User: The target is galactoside O-acetyltransferase: MNILKRLLKMKGNTPTVVYTSGGFNGKLIGKPDQIGDFSVINYGGDVIIGKNVKIGYGVIIISASTITGTDSSKYIKNPVKIGDNVEIGSNATVLPGVTIGDNATVGAGAVVTEDVPPNSVVVGVPAKVVKWKNKSES
The starting binder is a 91-residue minibinder: DEIKMDDLDANIVIDIVIEMKLNGGKYDKEKGIKIIKLMIENGKSEREIEFTFGLAFFVAAAGNEELDKKNEKRLDELVEIAKKLLKEHNQ
Where do they meet?

Expert: Binder helix 1 lies against target strand residues, including T20, N42, I60 and I62. Binder helices 3 and 4 meet a target helix carrying I3, L4, R6, L7 and M10, with the target's loop residue F38 nearby. All structures and outcomes here are computed rather than measured.

User: The first step changes the binder by I14R+D15H+F57L+F58Y. Is it predicted to bind better or worse?

Expert: Far worse. In helix 1, R14 loses packing on target N42 but hydrogen-bonds to the backbone of target A64. In helix 3, Y58 adds a hydrogen bond to target N91. H15 and L57 make little contact. Placing a charge beside hydrophobic target I62 may be costly, but no substitution is isolated.

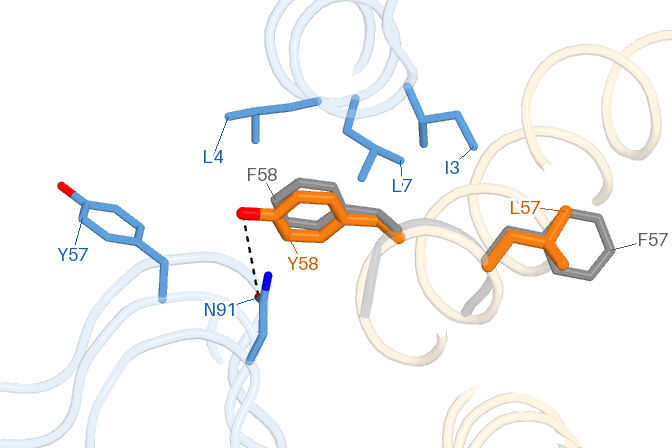
Binder F58Y and F57L near target I3, L4, L7 and N91, with old side chains gray, new ones orange and target residues blue. Each close-up shows one of several predicted models, with close polar atoms joined by dashes; a bond that most other predictions lack is treated as absent in the text.

User: What is the expected affinity change for M5S+A10W+K31L+F58L?

Expert: A large decrease. S5 gives up packing on target V18, L58 trades target N91 for F38, and L31 is outside the interface. W10 packs against target V18 and V40, but binder D7 loses its hydrogen bond to target T20. Reduced hydrophobic cover or crowding by tryptophan could be responsible.

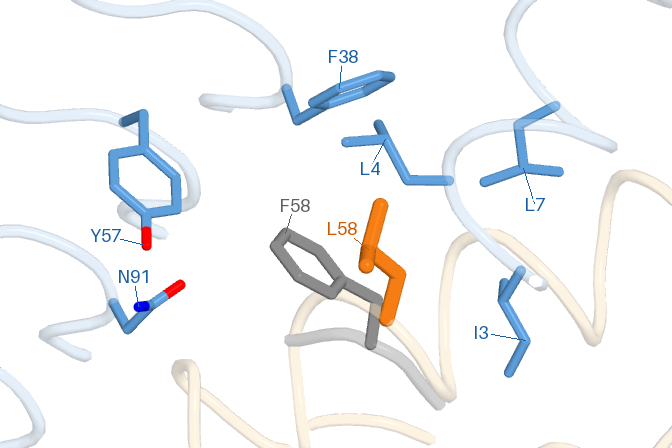
Binder F58L beside target L4, L7, F38 and N91.

User: Describe the change in predicted affinity from D1P+F51K.

Expert: It falls sharply. F51, in helix 3, rests on target L7, M10 and F38, whereas K51 keeps only M10. Since D1 only grazed the target, the likelier cause is replacing a ring with a charge in this hydrophobic patch.

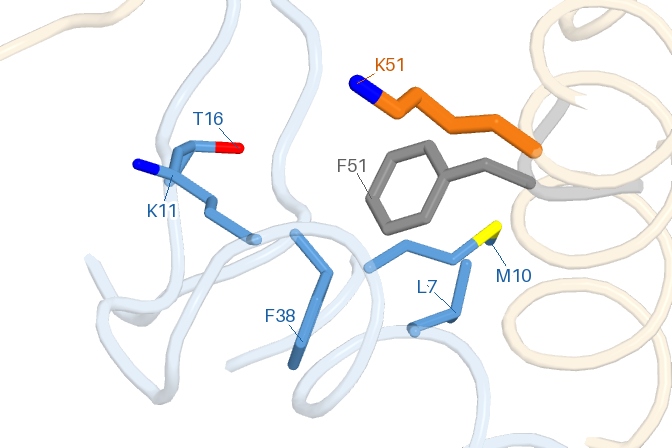
Binder F51K beside target L7, M10 and F38.

User: Tag the prediction for E72K: better, worse or tie.

Expert: Tie. This helix 4 position trades packing on target N2 and I3 for M1, and brings a positive charge near target R6. The lysine's flexibility may soften that repulsion.

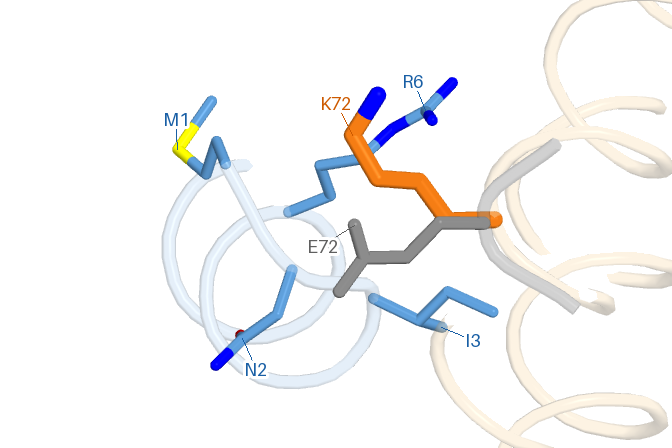
Binder E72K beside target M1, N2, I3 and R6.

User: Good or bad for predicted binding: K4N+E50Y+V59S+D68W?

Expert: Very bad. In helix 3, Y50 replaces a salt bridge to target R6 with a hydrogen bond and packing. S59 hydrogen-bonds to the backbone of target G58 but stops packing on G58 and I60. W68 reaches target N2, and N4 stays marginal. The lost charge pair and lost packing are both plausible causes.

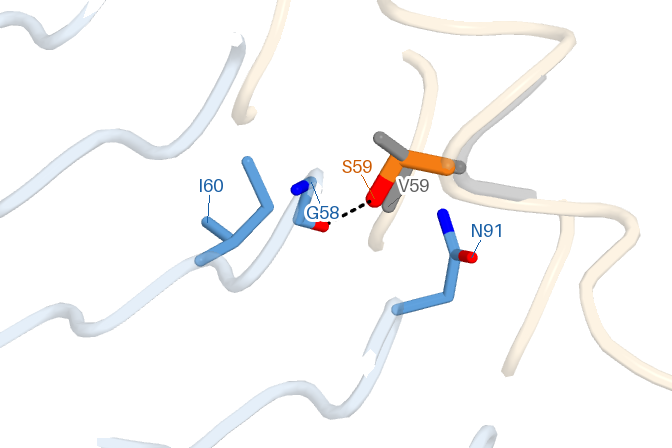
Binder V59S beside target G58, I60 and N91.

User: Would the modelled binding be better or worse after K4R+D7R+F58I+D76N?

Expert: Much worse. R7 touches target G22 instead of hydrogen-bonding to T20, N76 reduces a salt bridge with target R6 to a hydrogen bond, and I58 trades target N91 for I3. R4 makes no lasting contact. Removing two interacting carboxylates may matter, though the effects cannot be separated.

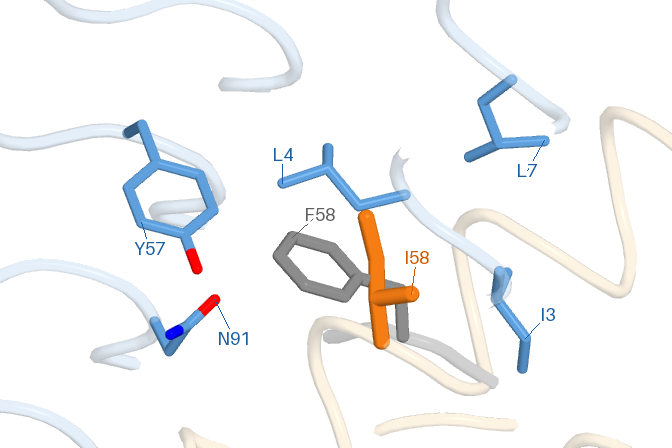
Binder F58I beside target I3, L4, L7 and N91.

User: What affinity change is expected for G32A+I36A+A62G+N71Y?

Expert: None to speak of. Positions 32 and 36, in helix 2, stay clear of the target, while 62 and 71 only brush it before and after. A new salt bridge from binder E72 to target R6 brings no evident gain. The starting design remains the current lead.

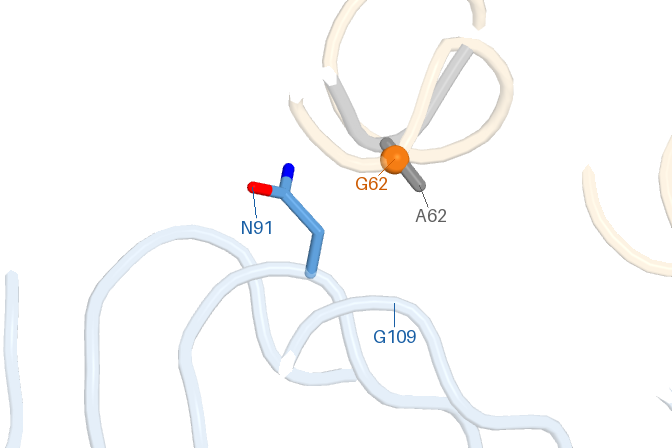
Binder A62G near target N91 and G109.

User: How does predicted affinity respond to L55H?

Expert: It rises, making this the current lead. L55, in helix 3, packed on target L7 and F38. Histidine gives up L7 but keeps F38 and hydrogen-bonds to its backbone, while binder F58 also gains contact with F38. Closer engagement of that target loop may explain the gain.

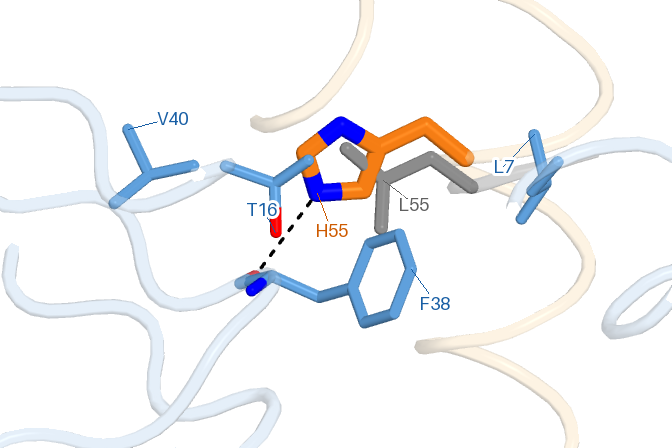
Binder L55H beside target L7, T16, F38 and V40.

User: Is the prediction for D1P+A10K+E50Y+E72Q better, worse or a tie?

Expert: Worse, by a wide margin. Y50 again sacrifices the salt bridge to target R6, and Q72 loses a hydrogen bond to the backbone of target N2. K10 reaches target V18 and the Y19 backbone, but binder M5 slips off V18. P1 makes no stable contact. Both E50Y variants fare poorly, though neither tests it alone.

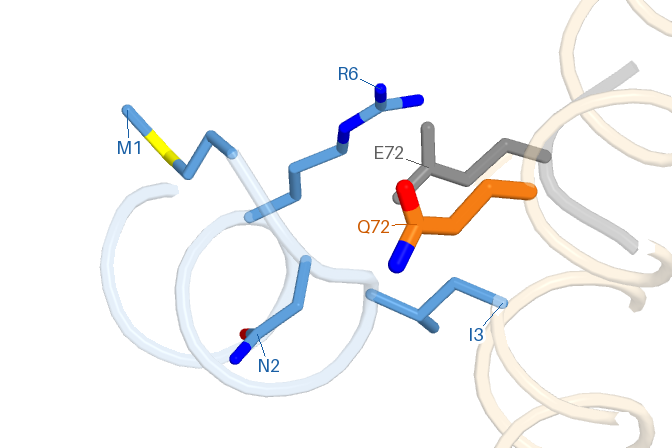
Binder E72Q beside target N2, I3 and R6.

User: Is K34E+R47K expected to be good or bad for binding?

Expert: Neither. E34, in helix 2, loses contact with target T70. K47, in helix 3, loses the arginine's packing and hydrogen bond to the backbone of target M10. These contacts seem dispensable, and the current lead stands.

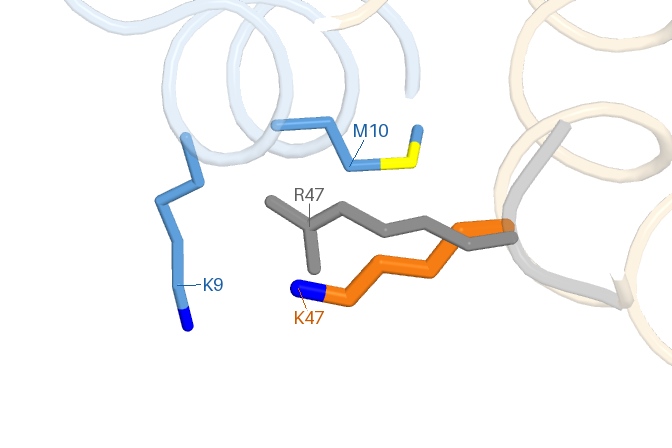
Binder R47K beside target K9 and M10.

User: Would the binder be predicted to bind better or worse after F58Y alone?

Expert: Neither, it should be similar. Tyrosine covers target L4, L7 and F38 just as phenylalanine does, so the hydroxyl appears tolerated. That suggests the first step's drop involved its other substitutions, although the background now includes H55.

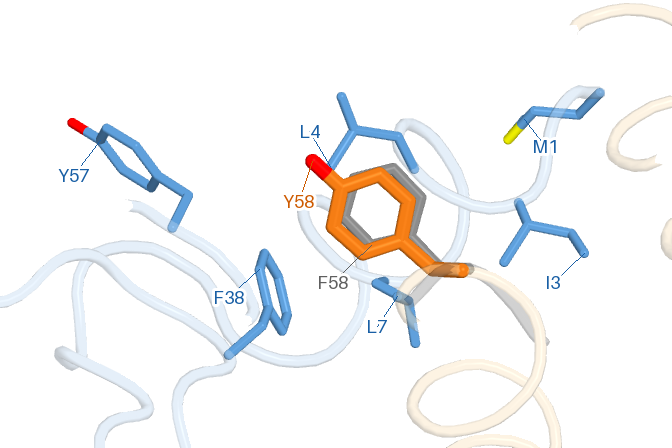
Binder F58Y beside target L4, L7 and F38.

User: What is the expected affinity change for M5F+L67Y+N71Y+R74L?

Expert: An increase, and all four carry into the current lead. F5, in the binder's opening loop, keeps the packing on target V18 with a larger side chain. The helix 4 substitutions hardly contact the target, yet neighboring binder D68 now packs on target I3 and hydrogen-bonds to its backbone. Helix 4 may sit differently, but no single substitution can be credited.

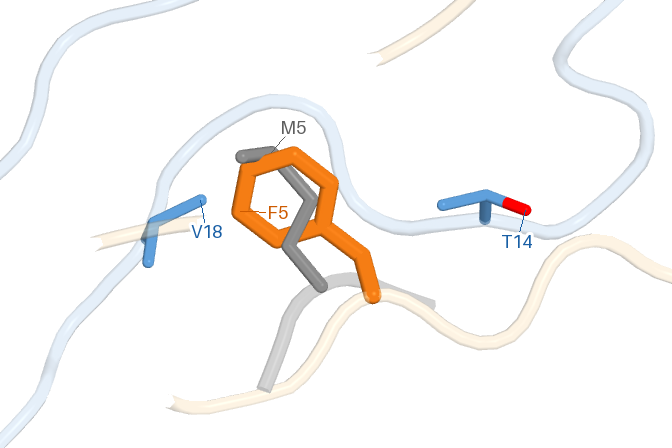
Binder M5F beside target T14 and V18.

User: Describe what G63S+D76A does to predicted affinity.

Expert: It falls. Loop position 63 only skims target N91 either way, while A76, in helix 4, loses the salt bridge to target R6. That loss is the likelier cause, although replacing glycine could also strain the loop.

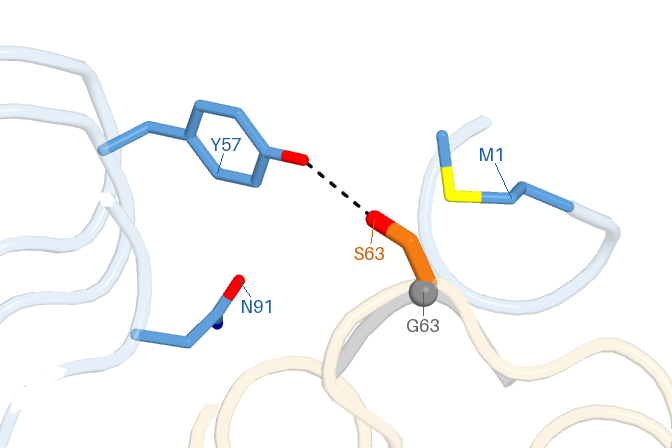
Binder G63S near target Y57 and N91.

User: Tag the prediction for E19M: better, worse or tie.

Expert: Tie. Neither side chain at this helix 1 position holds a contact with the target, so the current lead is unchanged.

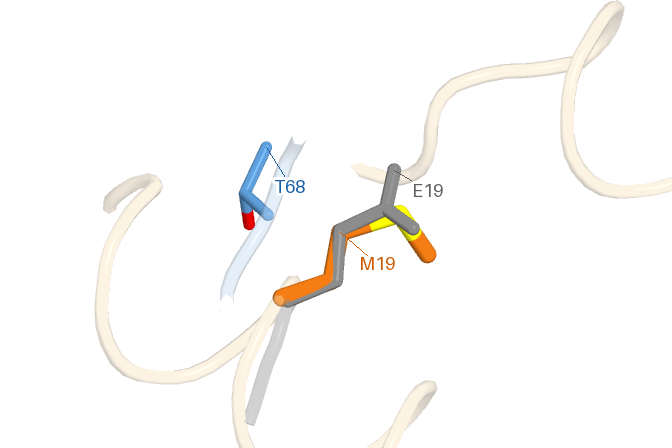
Binder E19M with target T68.

User: Good or bad for predicted binding: H55I+F58Y?

Expert: Good, and it becomes the current lead. I55 surrenders the hydrogen bond to the target F38 backbone but packs on both L7 and F38. Y58 adds target N91 to its contacts, and binder F5 and A10 extend their packing. F58Y alone tied on an earlier lead, so isoleucine or the pairing may be responsible. Since leucine also touched L7 and F38, fit probably matters beyond hydrophobicity.

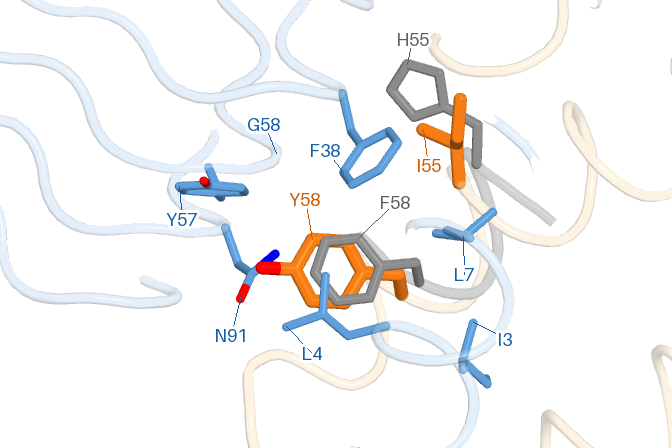
Binder H55I and F58Y beside target L4, L7, F38, Y57 and N91.

User: Should predicted binding be better or worse after F51I+F57R?

Expert: Far worse. F51 spans target L7, M10, K11, T16 and F38, but I51 retains only M10 and K11, and binder Y58 loses F38 too. R57 gains packing on target I3. As with lysine, the patch probably misses the broad ring at 51, though each replacement comes with another substitution.

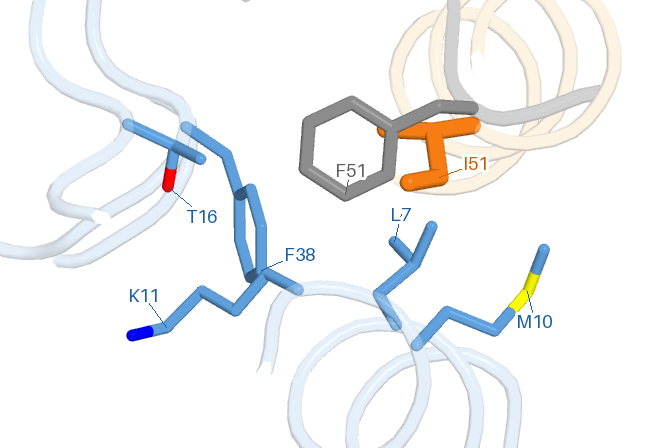
Binder F51I beside target L7, M10, K11, T16 and F38.

User: Which design is best overall?

Expert: The one carrying M5F+L55I+F58Y+L67Y+N71Y+R74L, which is predicted to bind far better than the start, with a confidently modelled interface: DEIKFDDLDANIVIDIVIEMKLNGGKYDKEKGIKIIKLMIENGKSEREIEFTFGIAFYVAAAGNEEYDKKYEKLLDELVEIAKKLLKEHNQ

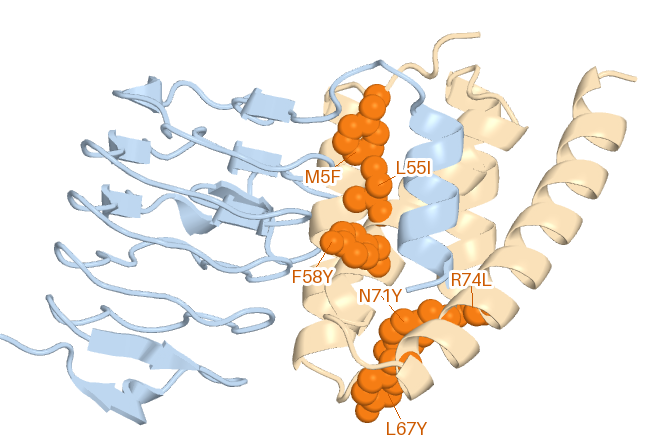
The final complex, with the target pale blue, the binder pale orange and side chains that differ from the start as orange spheres.

User: What does this target want from a binder?

Expert: The predictions favor hydrophobic cover of target L4, L7, M10 and F38 by binder helix 3: phenylalanine at 51, an aromatic ring at 58, and isoleucine at 55, where histidine also does well. They favor acidic binder residues at 50 and 76 to pair with target R6, while 72 tolerates charge reversal.

Along the target's strands, the best design uses nonpolar binder F5, A10, I14, I18 and V59, with hydrogen bonds from binder D7 to target T20 and binder K21 to target N91 and T93. I18 and K21 are never varied, so their importance is untested.

The predictions argue against losing the rings at binder 51 and 58, neutralizing 50 or 76, or putting polar or charged side chains at 5, 14 or 59. These warnings all rest on combined substitutions, so the blame on any one position remains an inference.